Client: The target is a DUF6318 family protein from Cellulomonas fengjieae.

Target sequence: MPPEAMSTPSGDGAAAAATYFTQLYAYAYATADLTAWKAMSEPDCQFCNSVTEDINSMILERGSETSAPIVVTSAVGTPIEPGAFYSATVHMHQGASTRYDRDGNVVTTGVARSYELLFALAWRDGWFVRQIDTTTLDETAAP

Starting nanobody: QVQLQESGGGLVQAGGSLRLSCAASGNISSLGLIGWYRQAPGKEREFVAAIFKSGFTNYADSVKGRFTISRDNAKNTVYLQMNSLKPEDTAVYYCASAGRGYWGQGTQVTVSS

Structure prediction before any mutation:
């Protein structure tokens, strides 16, 4: 369910939209339900399309994916072109995951990791994700 | 700490072209989004164009089709190619990472009729 904070074109609204979309990622992989994901994704969003393609491939193989929860630790939105274009920086922890094939065999595993996500967001009486840039966070890389 | 420095401004006749450069003193990828903004006398600073480290771009409506933002990671530089320039494009142009608070000193672009 989209948070009410998303109803306004502001930095805080952008942060709320980015947080919501980050949780939709987990939902889409857990359920194979891409409805809300696609509705919020711009057609040219390469990150969005790659996720959709991966989930569609998993569906075709009759596979599934389980994961520990995604935890969003911070979200900050910035107006870039107020009323139209925003950025949002999300820090999040993605839990460990396992993907299974149709026979229940493990296909792959993902280790738990933290990420910085930089969102490109459009406002058009609602939020649309134009792109997400990802950076893996390395706790040992602090100066 | 990252420093941003613009160059390439100048005087040009309407219909002409200029290419602005934004050189970064640190790793430009660490800044995330890099943008060009402009401020004409008596006006608020306004957004022109932005580029993400992935190459994704966004433009203000007033410059779409005329301006192209690009980046050269090997040179740690972002460019703004400005074509079909109009007198209303006259402004000081700033390179910035607005979300991180880094701003260049600005470069003057003057378009004469």
């Amino acid at each position: 369910m989209p948070p009410e904070a998303m109803s306004t074109p502001s930095g805080d609204g952008a942060a709320a939209a980015a947080t919501y979309f980050t949780q939709l990622y987990a939902y889409a992989y857990a359920t194979a339900d891409l409805t809300a994901w696609k509705a919020m994704s711009e057609p040219d969003c390469q990150f969005c399309n790659s996720v959709t393609e991966d989930i569609n491939s998993m569906i075709l193989e009759r596979g599934s994916e389980t994961s520990a929860p995604i935890v969003v630790t911070s979200a900050v939105g910035t107006p870039i072109e107020p009323g139209a274009f925003y950025s949002a920086t999300v820090h999040m922890h993605q839990g460990a995951s396992t993907r299974y094939d149709r026979d229940g065999n493990v296909v792959t595993t993902g280790v738990a990791r933290s990420y910085e996500l930089l969102f490109a967001l459009a406002w058009r009486d609602g939020w649309f994700v134009r792109q997400i840039d990802t950076t893996t966070l390395d706790e040992t890389a602090a100066p | 700490q990252v420093q941003l420095q613009e160059s390439g401004g100048g005087l040009v006749q309407a219909g002409g072209s200029l290419r602005l450069s934004c050189a970064a003193s640190g790793n430009i990828s660490s800044l995330g989004l890099i943008g060009w903004y402009r401020q004409a006398p008596g006006k608020e600073r306004e957004f022109v164009a932005a580029i993400f480290k992935s190459g994704f771009t966004n433009y203000a409506d007033s410059v779409k089709g005329r301006f192209t933002i690009s980046r050269d990671n090997a040179k740690n530089t972002v460019y703004l190619q400005m074509n079909s320039l109009k007198p209303e494009d006259t402004a000081v142009y700033y390179c910035a990472s607005a979300g991180r608070g880094y701003w260049g000193q600005g470069t003057q672009v003057t378009v004469s009729s």

Consultant: Every structure and change in binding discussed here is a computed prediction, not a measurement.

Client: The first step is F52Y, numbering sequentially along each chain. In the binder's CDR2, F52 rests against target F85, L118, F119, A120 and D133. What happens?

Consultant: Predicted affinity decreases, so F52 stays. Tyrosine keeps those contacts and hydrogen-bonds to the target's F119 backbone, while binder L33 gains contact with target I80. Burying a hydroxyl in this largely nonpolar patch may cost more than the bond repays.

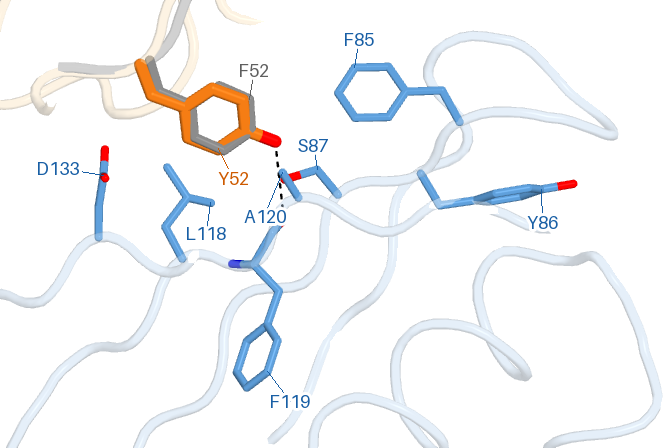
F52Y near target F85, L118, F119 and A120, with the old side chain gray, the new one orange and target residues blue. These views use one predicted model apiece and draw its polar contacts as dashes; a bond that most other predictions lack is treated as absent in the text.

Client: What about G99V in CDR3? The glycine only grazes target T78.

Consultant: That is predicted to be helpful, and the variant becomes the current lead. Valine lightly touches target T78, I80, S87 and T89, probably covering some strand surface that glycine leaves open.

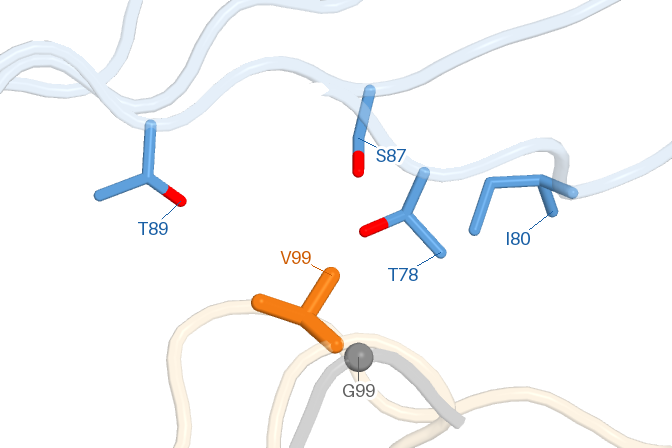
G99V beside target T78, I80, S87 and T89.

Client: Y59 in CDR2 has faint contact with target E81. How does Y59H fare?

Consultant: Predicted affinity is about the same, and Y59 stays. Histidine makes no lasting target contact, suggesting a peripheral position. Binder K53 also loses its hydrogen bond to the target's T134 backbone, at no evident cost.

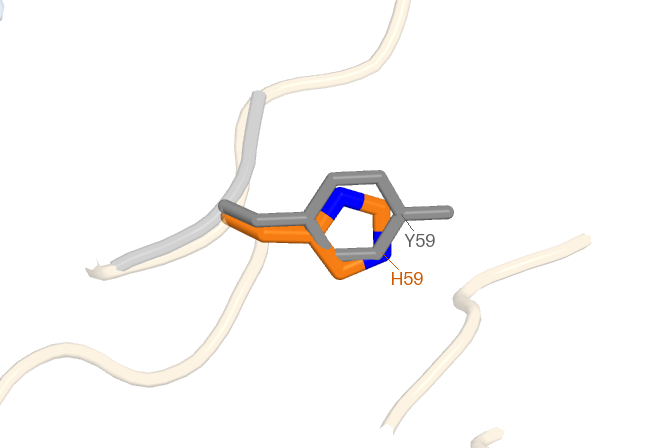
Y59H, with no target residue close enough to draw.

Client: And F52K, replacing the ring that lies against target F85, L118, A120 and D133?

Consultant: The predicted loss is large. The variant cannot be placed reliably on the target, so its contacts are unknown. As with tyrosine, this patch seems to resist polarity, and a charge would be especially costly to bury.

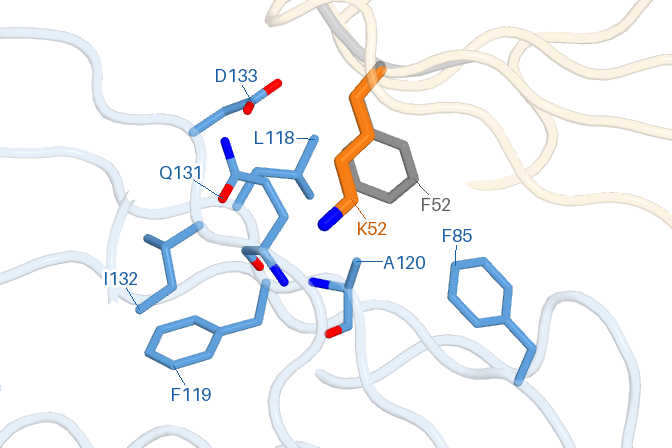
F52K laid onto the earlier design's pose, near target F85, L118, A120 and D133.

Client: N58 in CDR2 touches target F85 and hydrogen-bonds to target R130. What does N58K do?

Consultant: It is predicted to be harmless, but is not carried forward. Lysine still touches F85 and trades the R130 bond for a salt bridge with target E81, plausibly an even exchange.

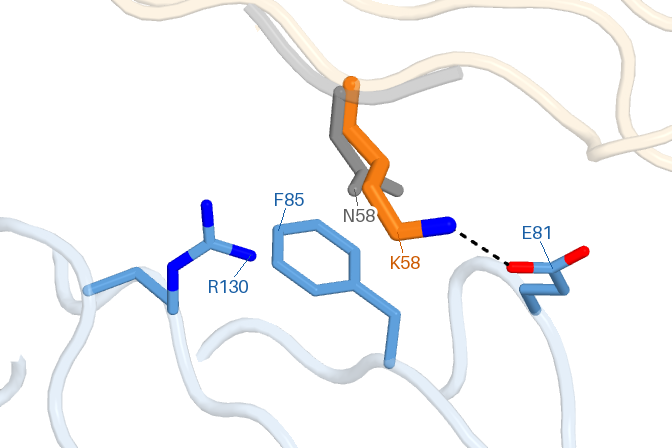
N58K among target E81, F85 and R130.

Client: S54 in CDR2 hydrogen-bonds to target D133 through both backbone and side chain. What follows from S54N?

Consultant: This replacement is expected to reduce affinity. Asparagine touches D133 but makes neither bond. Binder F52 also loses contact with D133, and binder K53 loses its bonds to target D133 and T134. Serine's small size probably lets the loop sit close enough for this network.

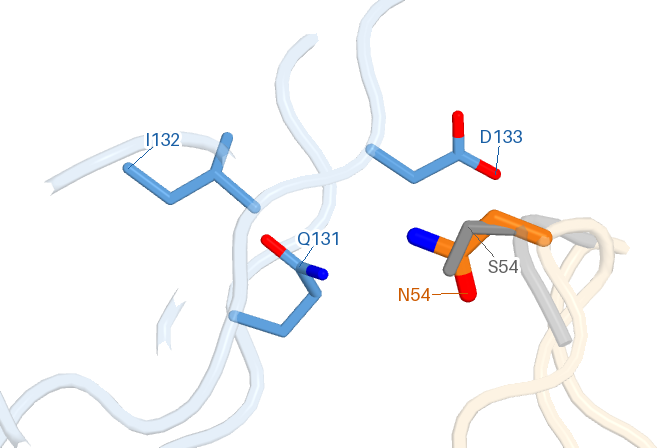
S54N next to target Q131, I132 and D133.

Client: Take K53S/F56Q, both in CDR2. K53 hydrogen-bonds to target D133, T134 and T135, while F56 lies against target F85, A120, R130 and Q131.

Consultant: Predicted affinity decreases sharply. S53 bonds to D133, while Q56 touches target Q46 and Q131 and bonds to the target's D44 backbone. Binder Y37 loses a bond to the target's I80 backbone. Losing the ring may matter, but this step cannot separate the two replacements.

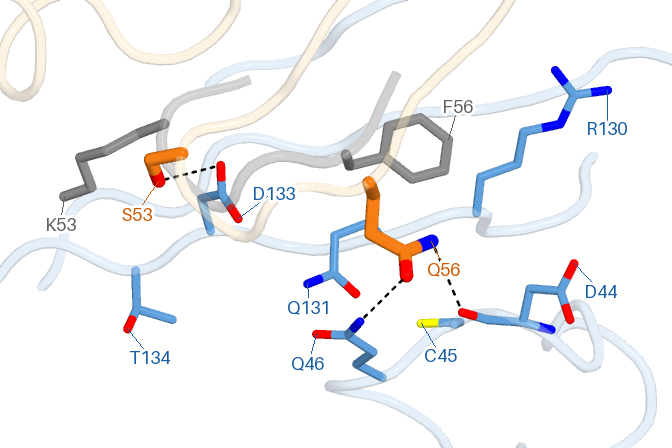
K53S/F56Q with target D44, Q46, R130, Q131 and D133.

Client: What about F56E alone, at that same contact with target F85, A120, R130 and Q131?

Consultant: It brings a large predicted loss. Glutamate forms a salt bridge with R130 and still touches Q131, but gives up F85 and A120. Hydrogen bonds from binder Y37 to target I80 and from the binder's S54 backbone to target D133 also disappear. A charge pair apparently cannot substitute for the ring's broad nonpolar face.

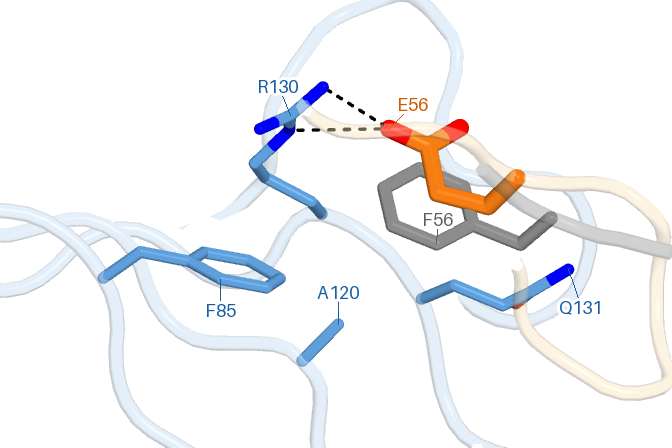
F56E beside target F85, A120, R130 and Q131.

Client: How does K53L/F56I compare with the current lead? Again, the lysine bonds to target D133, T134 and T135, and the ring meets target F85, A120, R130 and Q131.

Consultant: The pair is predicted to be harmful. L53 only brushes D133, and I56 retains just Q131. Binder F52, T57 and N58 gain contacts with target F119, R130 and E81 respectively, but F52 and the binder's S54 backbone let go of D133. Hydrophobicity alone seems insufficient, though either replacement could be responsible.

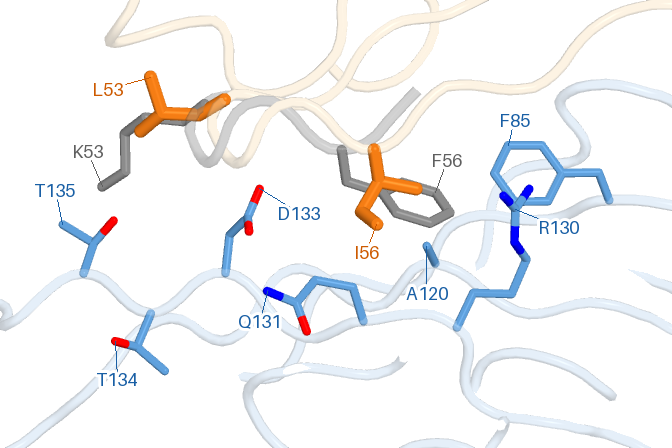
K53L/F56I near target F85, R130, Q131, D133 and T135.

Client: L33 in CDR1 leans on target L118. What happens with L33K?

Consultant: Affinity is expected to fall steeply, and no dependable bound arrangement emerges. A positive charge may be unwelcome here, but there are no contacts to confirm that.

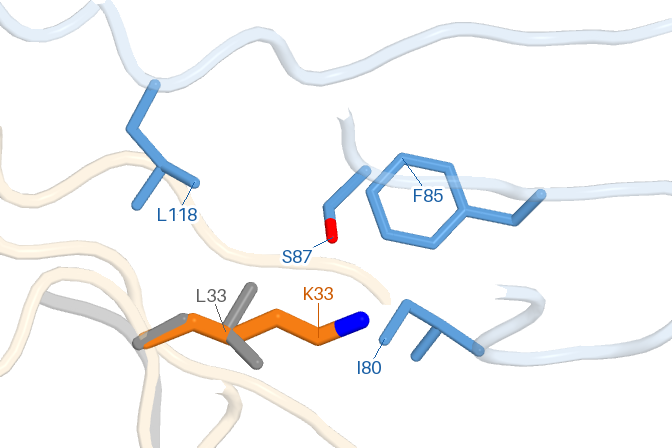
L33K laid onto the earlier design's pose, near target I80, F85, S87 and L118.

Client: And N58D, where the asparagine touches target F85 and bonds to target R130?

Consultant: That gives a predicted loss. Aspartate keeps F85 and forms a salt bridge with R130, but sits near the negative charge of target E81. Binder F47 gains contact with F85 as binder F56 loses it. Repulsion from E81 would explain why asparagine and lysine both fare better.

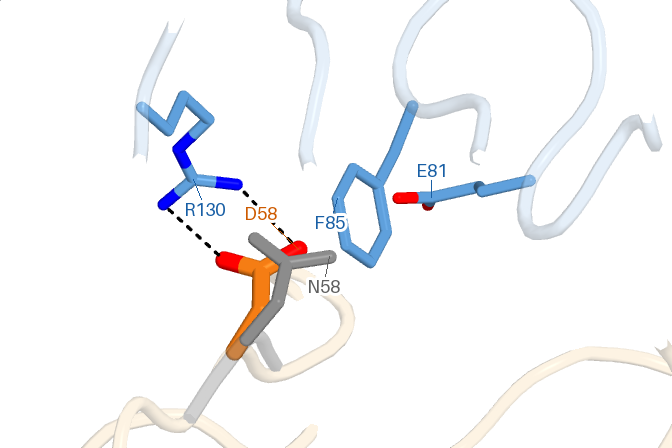
N58D among target E81, F85 and R130.

Client: The current lead still carries only G99V. What does L33E do, replacing the leucine against target L118?

Consultant: Predicted affinity increases, and L33E joins the current lead. Glutamate only skims L118. Binder Y37 and K53 lose their bonds to the target backbone at I80 and T134, and binder F52 loses contact with target D133. These contacts don't explain the gain, though the contrast with lysine suggests that the sign of the charge matters.

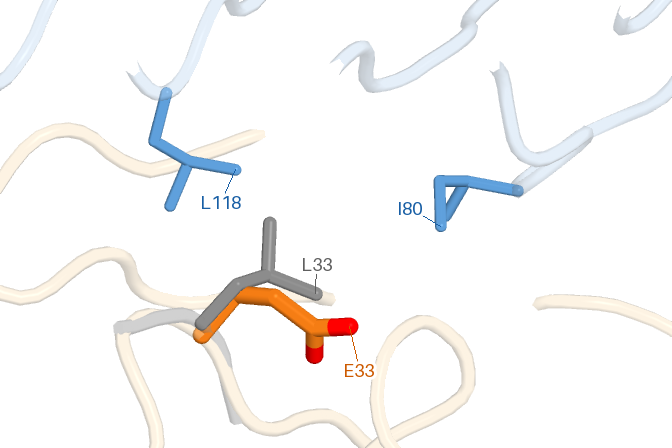
L33E beside target I80 and L118.

Client: Binder K53 now hydrogen-bonds only to target T135. What about K53R?

Consultant: Predicted affinity is essentially unchanged, so K53 stays. Arginine keeps that bond, and the bonds to target D133 and the T134 backbone return. They may add little because water competes for the same groups.

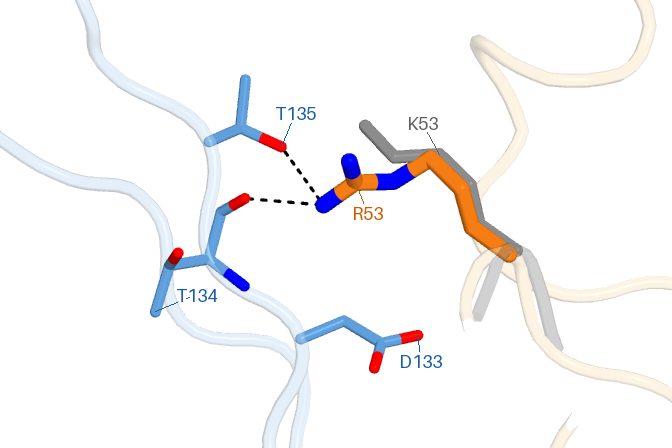
K53R alongside target D133, T134 and T135.

Client: G32 in CDR1 is in marginal contact with target L118 and D133. How does G32F turn out?

Consultant: It is expected to reduce affinity greatly. The ring meets target E116 and L118, while binder V99 loses contact with target T78. The added bulk may disturb the binder's seating, or the loop may need glycine's flexibility.

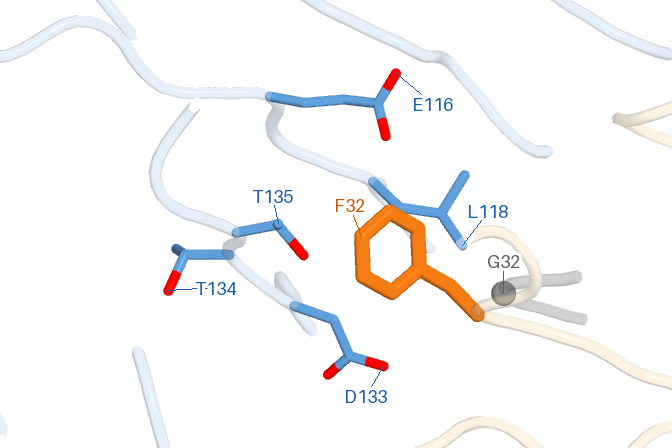
G32F near target E116, L118 and D133.

Client: Consider F56Y/A98S. F56 contacts target F85, A120, R130 and Q131, and A98 in CDR3 lightly touches target T78 and I80.

Consultant: Together they are predicted to be harmful, and neither is kept. Both positions retain their contacts, and tyrosine adds a hydrogen bond to R130, but binder V99 loses contact with T78. Either new hydroxyl might be costly to take out of water, and their effects cannot be separated.

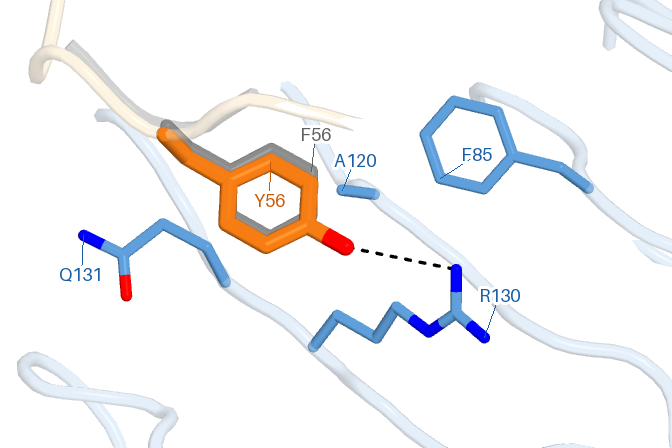
F56Y, from F56Y/A98S, beside target F85, A120, R130 and Q131.

Client: Consider A50E/F56W. A50 in CDR2 has no consistent target contact, and F56 contacts target F85, A120, R130 and Q131.

Consultant: This pair is expected to enhance affinity, and both enter the current lead. E50 grazes target I80 and S87, while W56 covers A120, R130 and Q131. Target F85 now meets binder F47 in place of positions 52 and 56. Binder E33 settles against target L118 and binder F52 reaches target F119, though binder V99 loses target T78. The larger ring may help reseat the interface, but neither replacement can be credited alone.

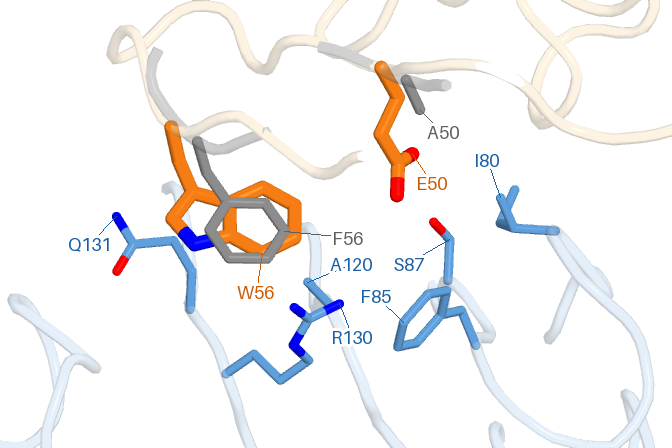
A50E/F56W with target I80, F85, S87, A120, R130 and Q131.

Client: Which design comes out best overall?

Consultant: The one carrying L33E/A50E/F56W/G99V, with a large predicted gain over the start and a confidently modelled interface.

Its sequence: QVQLQESGGGLVQAGGSLRLSCAASGNISSLGEIGWYRQAPGKEREFVAEIFKSGWTNYADSVKGRFTISRDNAKNTVYLQMNSLKPEDTAVYYCASAVRGYWGQGTQVTVSS

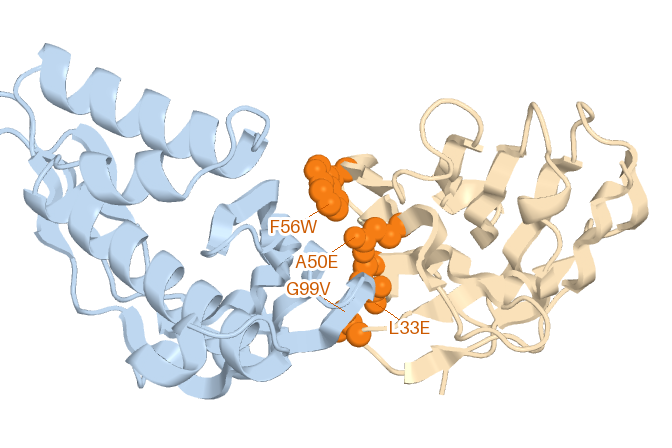
The whole final complex, with the target pale blue, the binder pale orange and side chains that differ from the start as orange spheres.

Client: So what does this target want from a binder?

Consultant: The predictions favor aromatic side chains across its strands: framework F47 on target I80, E81 and F85, binder F52 on target L118, F119 and A120, and binder W56 on target A120, R130 and Q131. Phenylalanine also serves at 56, and tryptophan's advantage appears only alongside E50.

Around those rings, they favor a small serine at binder 54 bonding to target D133, and asparagine or lysine at binder 58. Elsewhere on the binder they prefer glycine at 32, glutamate at 33 and valine at 99, while tolerating arginine at 53 and histidine at 59.

They argue against a hydroxyl or positive charge at binder 52, losing the ring at 56, asparagine at 54, aspartate at 58, lysine at 33 and bulk at 32. An extra hydrogen bond or salt bridge is, by itself, a poor guide to predicted affinity here.